# Mutating a nanobody against a DUF1840 domain-containing protein

The target was a DUF1840 domain-containing protein from Legionellaceae, or possibly one domain of it: MITFSCDAYENISYFNDVAKSLLSLMGHSGAVPGALTAEEVSEALSNLQQGLGRDKTNSAQKDTDDEEPQISLRKRAVPLISMLEAAVKKKCDVMWS

The starting nanobody, numbered sequentially along the chain, was: QLQLVESGGGLVQAGGSMRLSCAASGFSDDDAIGWHRQAPGKQRELVAKIWDDLPDYDDSVKGRFTISRDNTKNTVYLQMNSLKVEDTAVYYCAATEHDYSEEYDYWGQGTQVTVSS

Backbone model:
Amino acid sequence: MITFSCDAYENISYFNDVAKSLLSLMGHSGAVPGALTAEEVSEALSNLQQGLGRDKTNSAQKDTDDEEPQISLRKRAVPLISMLEAAVKKKCDVMWS
Amino acid sequence: QLQLVESGGGLVQAGGSMRLSCAASGFSDDDAIGWHRQAPGKQRELVAKIWDDLPDYDDSVKGRFTISRDNTKNTVYLQMNSLKVEDTAVYYCAATEHDYSEEYDYWGQGTQVTVSS
């Protein structure tokens, strides 16, 4: 289990496969432990959102568990996206271990 | 009243299957429900969780265990297949208000699962 943390948000834990998939979409190597500096968080957030396909706004109407695994990953990513948004706003580093 | 009651444990041969049930009274889809296990002399570990009908698994059980939820019965199931002796443990159903939390606030009494060779 891998735990993400920053000063601006409560801790978020994922099982390894989910956490590493999200790190990959953020543009990170997937090394654990790791960190993003406050300056790096904005780009990581943008990469994650693009990788999840959030620019395609139809997911809410097709939000069922019988969809592809990518749709499940979008749902699981919501708390991490909120953490990264908070970290951008508060200019906080983000760490995982 | 928030209550978690496990059932379905017992003795099974290695390679066998068993289904655990967790009656989860008073919890909603916004609550994450997780199965933890503790073998004698070992730390308790989370092995599977479900939140908003999204299952997730520890690597040690992925592909063998399936967690599911029946909202009409307020019950969460753990289907355990291809059981190994190392799966022998007390299995606890637990709940928390956040999918991403490591800390579970509500716990059942546990059910023993014993896998014999």

All structures and binding outcomes here were computed rather than measured.

## 1. W51F and D58G

With W51F and D58G in place, the binder was predicted to bind worse than the starting sequence. These CDR2 mutations shrank an aromatic side chain and replaced a carboxylate with flexible glycine. Neither sequence could be placed reliably on the target, so contacts offered no explanation. The starting design remained the parent sequence.

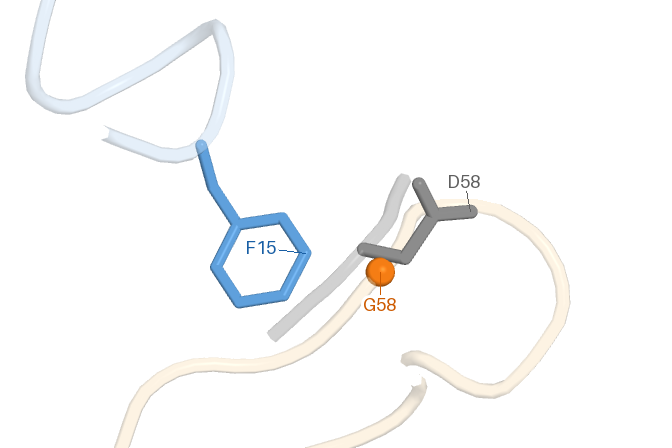
D58G is shown near target Phe15, with the old side chain gray, the new one orange and target residues blue, as in all close-ups. Dashes in these pictures mark polar contacts in a single prediction; only those that persist from model to model count as bonds in the text.

## 2. K49F and D58V

The K49F/D58V mutant was expected to bind less strongly than the parent sequence. Two charged CDR2 residues became hydrophobic, but the binding mode stayed uncertain, leaving no structural account of the loss. Both mutations were dropped.

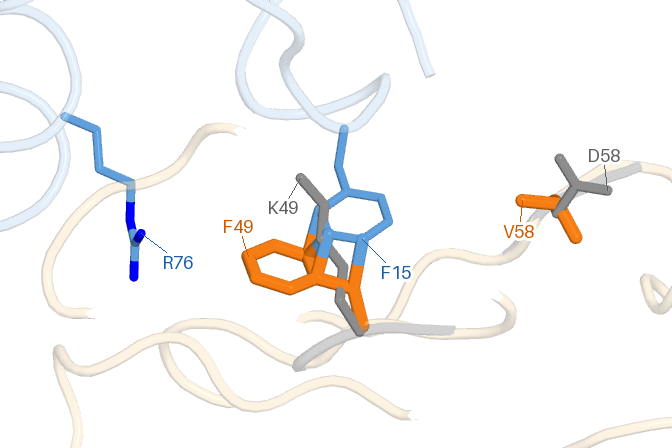
K49F and D58V are shown with target Phe15 and Arg76, the old binder laid onto the new pose.

## 3. K49S and D58Y

For predicted binding, K49S with D58Y was detrimental. The same CDR2 positions now carried a small hydroxyl side chain and a phenol ring. Again there was no dependable complex to interpret, and the parent sequence stood.

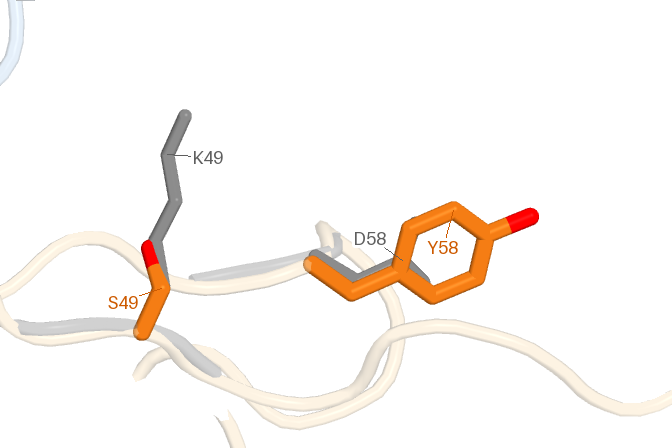
K49S and D58Y are shown with the old binder laid onto the new pose and no target residue close enough to draw.

## 4. K49R and H98R

All told, the K49R/H98R mutant was modelled as binding more strongly, and it adopted a defined pose. In CDR2, Arg49 hydrogen-bonded to the backbone of target Ser13, while in CDR3, Arg98 lay against target Glu10.

Arginine reaches farther than lysine and offers a broader hydrogen-bonding group, which may have suited that backbone. At position 98, a positive charge plausibly complemented the target's glutamate better than a mostly neutral histidine. Neither mutation could be credited alone, and both entered the parent sequence.

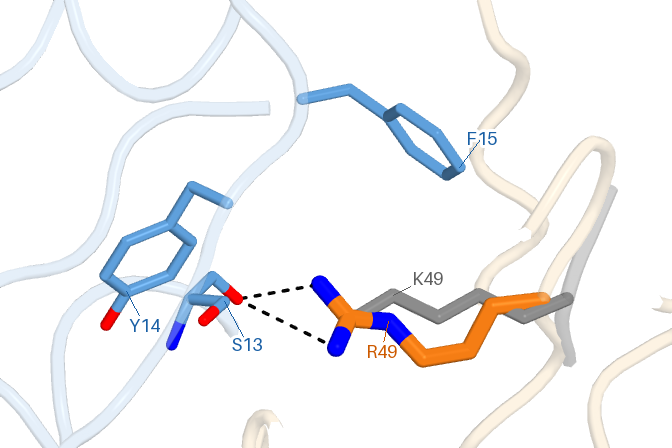
K49R is shown with target Ser13, Tyr14 and Phe15.

## 5. D99P

With D99P in place, predicted binding was far better. In CDR3, Asp99 had rested against target Pro79, whereas Pro99 only grazed it, so added contact did not explain the gain. Proline may have stiffened the loop in a useful shape, or it may have helped to remove a carboxylate from beside a nonpolar ring. D99P was carried forward.

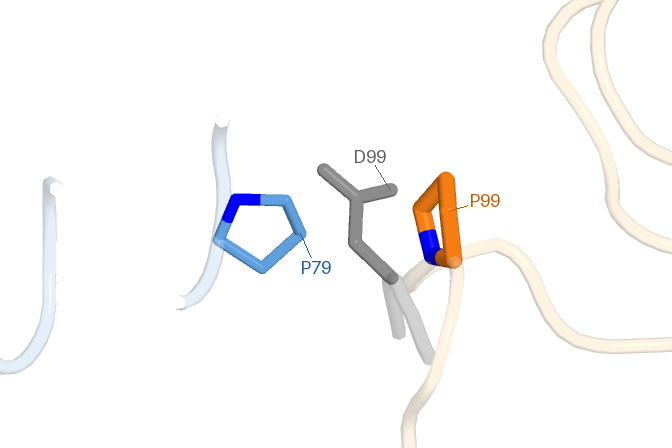
D99P is shown beside target Pro79.

## 6. D56P and S101D

The D56P/S101D mutant was expected to bind far less strongly, and it could no longer be placed reliably. Asp56 in CDR2 had contacted target Phe15 and Arg76 and formed a salt bridge with the arginine. Ser101 in CDR3 had only brushed target Glu10, Asn11 and Ser13.

Losing the salt bridge was a likely cost, although a proline in CDR2 or a new acid near target Glu10 could also have hurt. Neither mutation was kept.

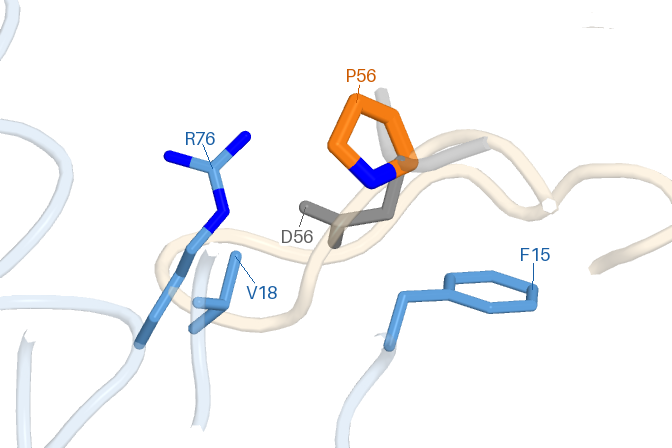
D56P is shown with target Phe15, Val18 and Arg76, the mutant laid onto the earlier design's pose.

## 7. D56A and D58P

For computed binding, D56A with D58P was strongly detrimental. Both CDR2 aspartates had lain against target Phe15, and the mutant had no trustworthy pose. Alanine could not replace the charge pairing between binder Asp56 and target Arg76, which suggested a cause shared with the previous mutant, though Pro58 might also have distorted the backbone. The parent sequence was unchanged.

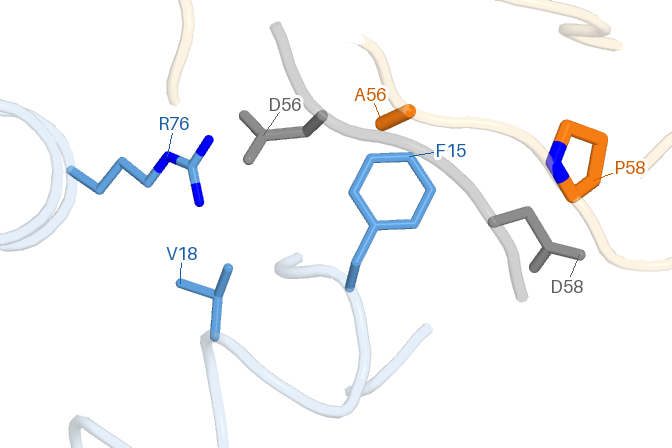
D56A and D58P are shown with target Phe15, Val18 and Arg76.

## 8. L54N and Y100R

Overall, the L54N/Y100R mutant was predicted to bind far more weakly, and its placement became uncertain. Leu54 in CDR2 had nestled against Ser72, Lys75 and Arg76 on a helical part of the target. Tyr100 in CDR3 had made a main-chain hydrogen bond with target Ser13 while contacting target Tyr14, Arg76 and Pro79.

Asparagine offered less nonpolar surface, and arginine would have brought positive charge near target Arg76. Either could have caused the loss, and both were discarded.

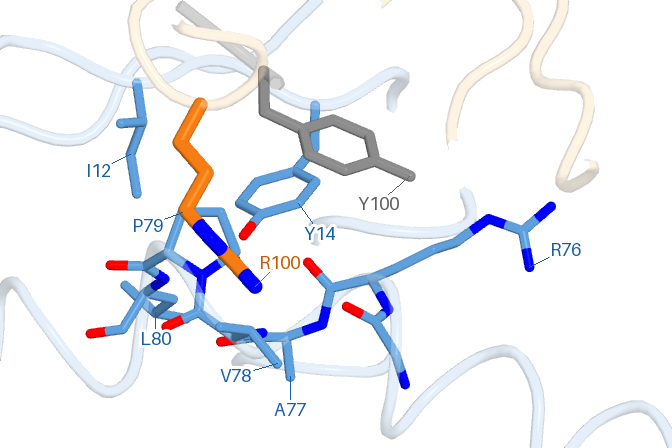
Y100R is shown among target residues including Tyr14, Arg76 and Pro79, the mutant laid onto the earlier design's pose.

## 9. S101A and E102H

With S101A and E102H in CDR3, the binder was predicted to bind better. Ala101, like the serine before it, only skimmed the target. Glu102 had hydrogen-bonded to target Thr3 and Asn11 and leaned on the latter. His102 hydrogen-bonded to target Thr3 and Ser13, fitted against Thr3, Asn11 and Ile12, and paired its backbone with that of Asn11.

This closer fit along the target's strand made histidine the likelier contributor, though it was not tested alone. Both mutations joined the parent sequence.

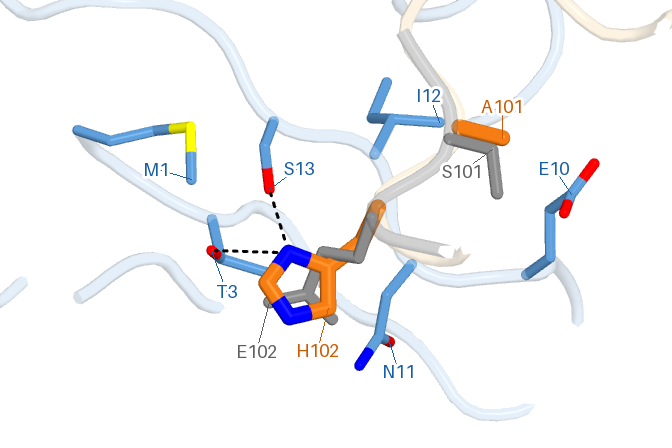
E102H and S101A are shown with target Met1, Thr3 and Glu10 through Ser13.

## 10. R98D

The R98D mutant was expected to bind far less strongly. In the parent sequence, CDR3 Arg98 formed a salt bridge with target Glu10, and aspartate put a negative charge beside that same carboxylate. A hydrogen bond from binder Asp59 to target Asn16 also disappeared.

This single mutation showed that position 98 mattered, most plausibly because attraction had turned into repulsion. Arg98 was retained.

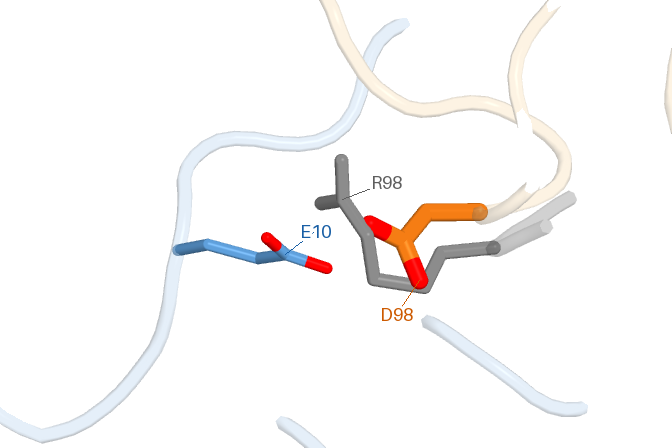
R98D is shown beside target Glu10.

## 11. P55L and Y100A

For modelled binding, P55L with Y100A was detrimental. The backbone hydrogen bonds survived, from CDR2 position 55 to target Arg76 and from CDR3 position 100 to target Ser13. Ala100 still touched target Tyr14 and Pro79 but no longer reached Arg76.

Elsewhere, binder Trp51 settled against target Arg76 and Pro79, binder Asp53 gained a salt bridge with target Lys75, and binder Asp59 lost its bond to target Asn16. The new contacts may have partly made up for the missing tyrosine ring, but the mutant was not kept.

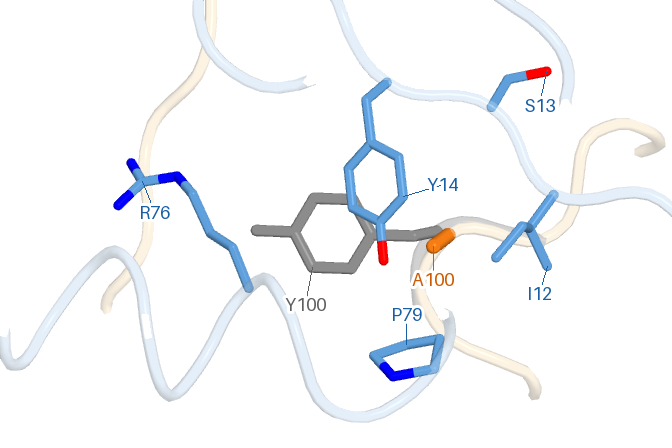
Y100A is shown with target Ile12, Ser13, Tyr14, Arg76 and Pro79.

## 12. R98S and Y100V

Taken together, R98S and Y100V made predicted binding far weaker and left no well-defined complex. Serine could not sustain the salt bridge to target Glu10, and short, branched valine was probably a poor substitute for a ring lying across target Tyr14, Arg76 and Pro79. The two CDR3 effects could not be separated, and the parent sequence stayed.

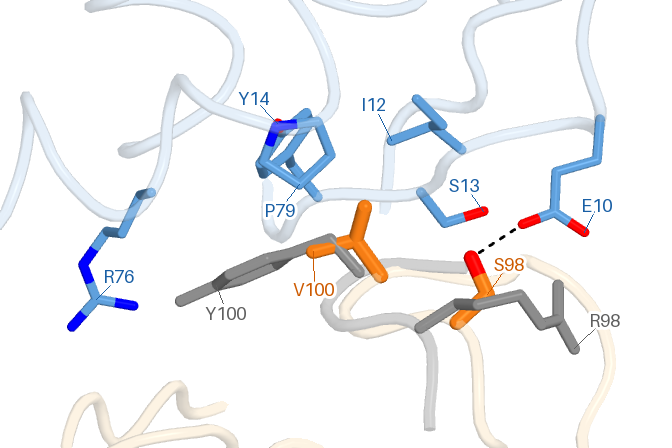
Y100V and R98S are shown with target residues including Glu10, Tyr14, Arg76 and Pro79.

## 13. L54F and R98D

With L54F and R98D in place, computed binding was far worse. Phe54 in CDR2 kept leucine's contacts with target Ser72 and Lys75 but lost Arg76. Asp98 still touched target Glu10, with like charges replacing the salt bridge. Because R98D alone had already caused a large loss, this said little about phenylalanine itself. Both mutations were dropped.

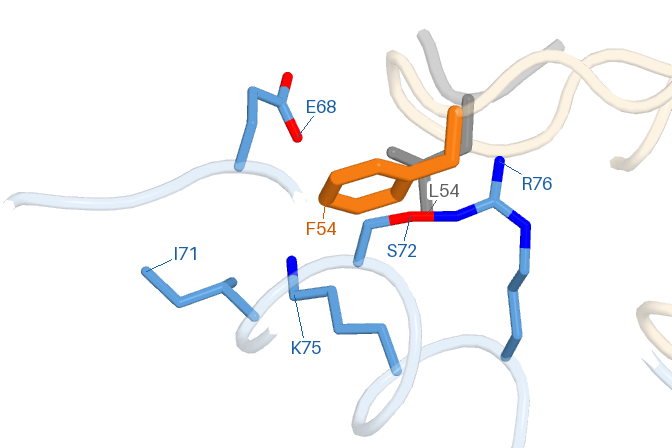
L54F is shown with target Glu68, Ile71, Ser72, Lys75 and Arg76.

## 14. Y57M and R98Y

The Y57M/R98Y mutant was predicted to bind less strongly. CDR2 position 57 made only glancing contact with target Phe15 as either residue. In CDR3, Tyr98 hardly reached target Glu10 and could not form a salt bridge.

The loss was smaller than with Asp98, as might be expected from removing attraction without adding repulsion, although Y57M complicated that comparison. The parent sequence was retained.

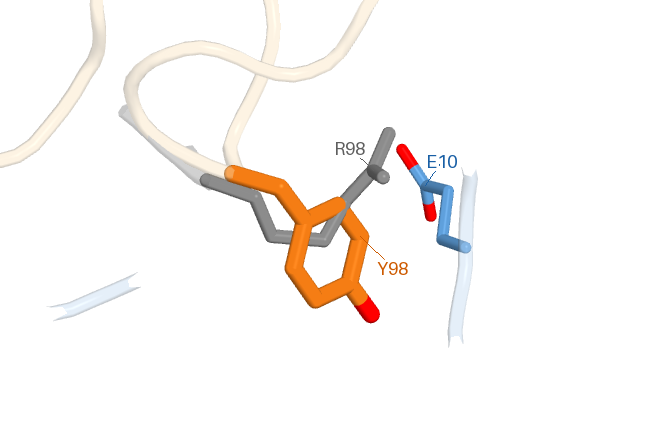
R98Y is shown beside target Glu10.

## 15. D56G and Y100L

For predicted binding, D56G with Y100L was strongly detrimental, and the pose became unreliable. Both original residues had engaged target Arg76, Asp56 from CDR2 and Tyr100 from CDR3. Glycine removed the countercharge, while leucine kept hydrophobic bulk without the flat ring. Disturbing both partners of that arginine may explain the size of the loss. Neither mutation was carried forward.

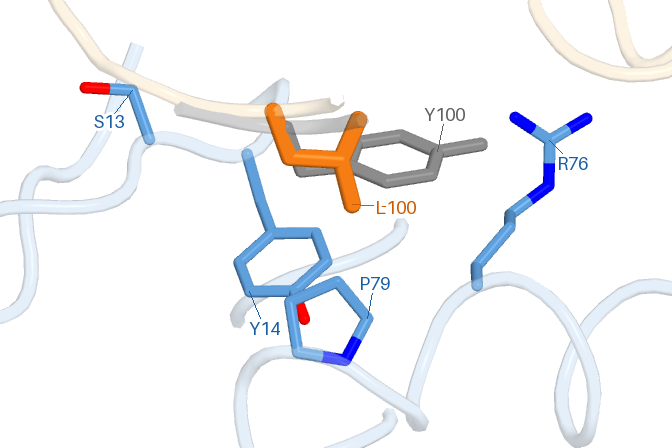
Y100L is shown with target Ser13, Tyr14, Arg76 and Pro79.

## 16. P55D and Y104W

All told, the P55D/Y104W mutant was modelled as binding more strongly. Asp55 in CDR2 kept the backbone hydrogen bond to target Arg76, and nearby binder Asp53 gained a salt bridge with target Lys75. CDR3 position 104 had no persistent target contact before or after.

Extra negative charge may have suited this basic patch. However, the same salt bridge had appeared in mutant 11 without a net gain, and an indirect effect of Trp104 remained possible. Both mutations entered the parent sequence.

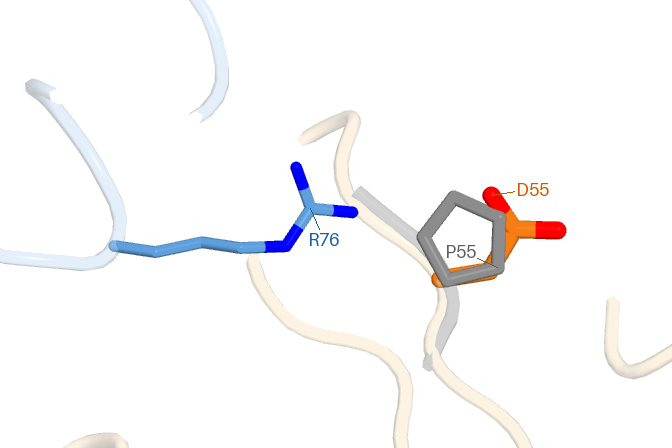
P55D is shown beside target Arg76.

## 17. D52W and Y100E

With D52W and Y100E in place, the binder was expected to bind far worse. In CDR2, Trp52 lay against target Lys75 but gave up the aspartate's salt bridge to it. In CDR3, Glu100 kept the backbone bond to target Ser13 and the contacts with Tyr14 and Pro79, and even formed a salt bridge with Arg76.

Binder Arg49, however, now sat close to target Arg76. That repulsion, the lost pairing with Lys75 and the missing tyrosine ring could each have offset the new bridge. The mutant was set aside.

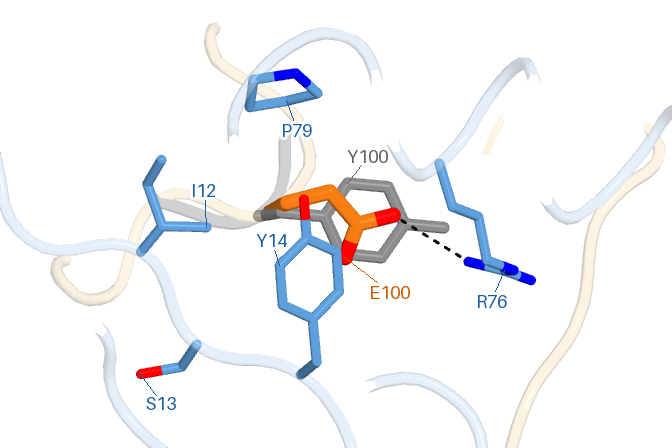
Y100E is shown with target Ile12, Ser13, Tyr14, Arg76 and Pro79.

## 18. R49L and A101L

The R49L/A101L mutant was predicted to bind less strongly. Leu49 in CDR2 lost arginine's hydrogen bond to the backbone of target Ser13 and merely brushed Phe15. Leu101 in CDR3 pressed against target Glu10, while binder Arg98 lost its packing there and binder His102 lost its packing with target Thr3 and Ile12. The larger side chain may have crowded its neighbours. Neither mutation was kept.

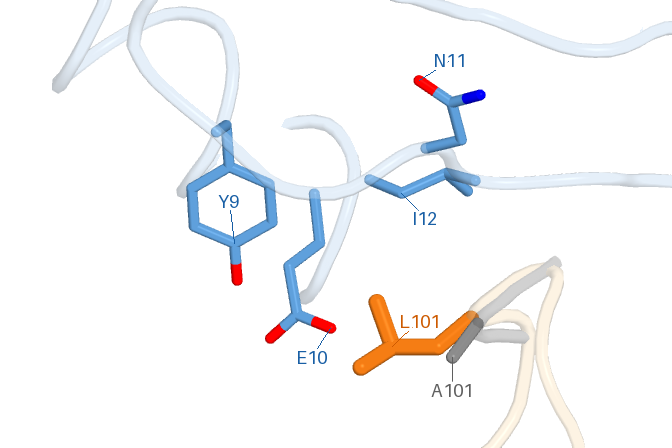
A101L is shown with target Tyr9, Glu10, Asn11 and Ile12.

## 19. D56T

For computed binding, D56T was strongly detrimental. Asp56 had sat against target Phe15 and paired with Arg76, and with threonine there the binder had no reliable placement. Threonine is polar and similar in size, but neutral and branched. This isolated CDR2 change suggested that the carboxylate mattered, consistent with the large losses in the double mutants carrying proline, alanine or glycine here. Asp56 stayed.

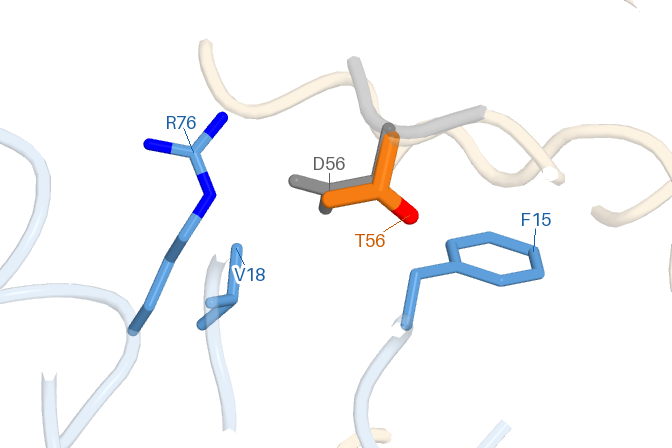
D56T is shown with target Phe15, Val18 and Arg76, the mutant laid onto the earlier design's pose.

## The resulting design and what the predictions favored

The best design was mutant 16, which carried K49R, P55D, H98R, D99P, S101A, E102H and Y104W and was predicted to bind far better than the start, with a confidently modelled interface.

Its sequence was: QLQLVESGGGLVQAGGSMRLSCAASGFSDDDAIGWHRQAPGKQRELVARIWDDLDDYDDSVKGRFTISRDNTKNTVYLQMNSLKVEDTAVYYCAATERPYAHEWDYWGQGTQVTVSS

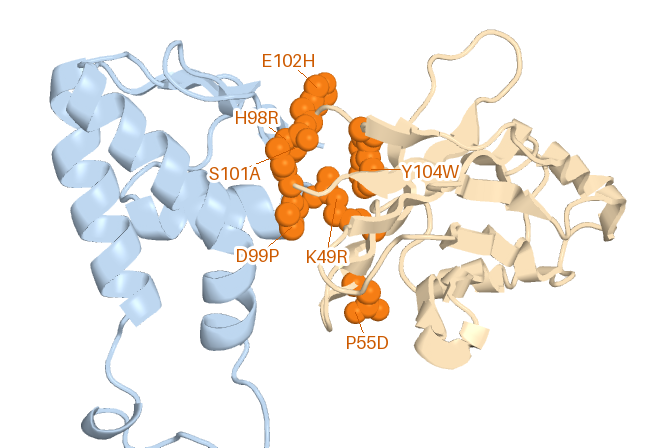
The whole final complex is shown with the target pale blue, the binder pale orange and side chains that differ from the start as orange spheres.

The predictions favored an acidic CDR2 facing the target's helical Lys75 and Arg76. Binder Asp56, paired with Arg76, had the clearest support. Binder Asp52 and Asp53 paired with Lys75, and Trp51 and Leu54 supplied nonpolar contact with the same helix. Arg49 donated a hydrogen bond to the backbone of target Ser13. From the framework, Leu46 contacted target Met1 and Phe15, and Lys62 paired with target Asp17, though neither was varied.

In CDR3, they favored a positive Arg98 opposite target Glu10, followed by proline at 99, both supported by single mutations. Evidence from paired mutations pointed to an aromatic Tyr100 against target Tyr14, Arg76 and Pro79, a small residue at 101, and histidine at 102. The backbones of binder residues 100 and 102 bonded to those of target Ser13 and Asn11, respectively.

The clearest things to avoid were removing the carboxylate at binder position 56 and placing one at 98. Every mutant that replaced Tyr100 also lost predicted binding, though always alongside another mutation. New contacts alone were a poor guide, since several mutants gained packing or a salt bridge while giving up established interactions and were predicted to bind worse.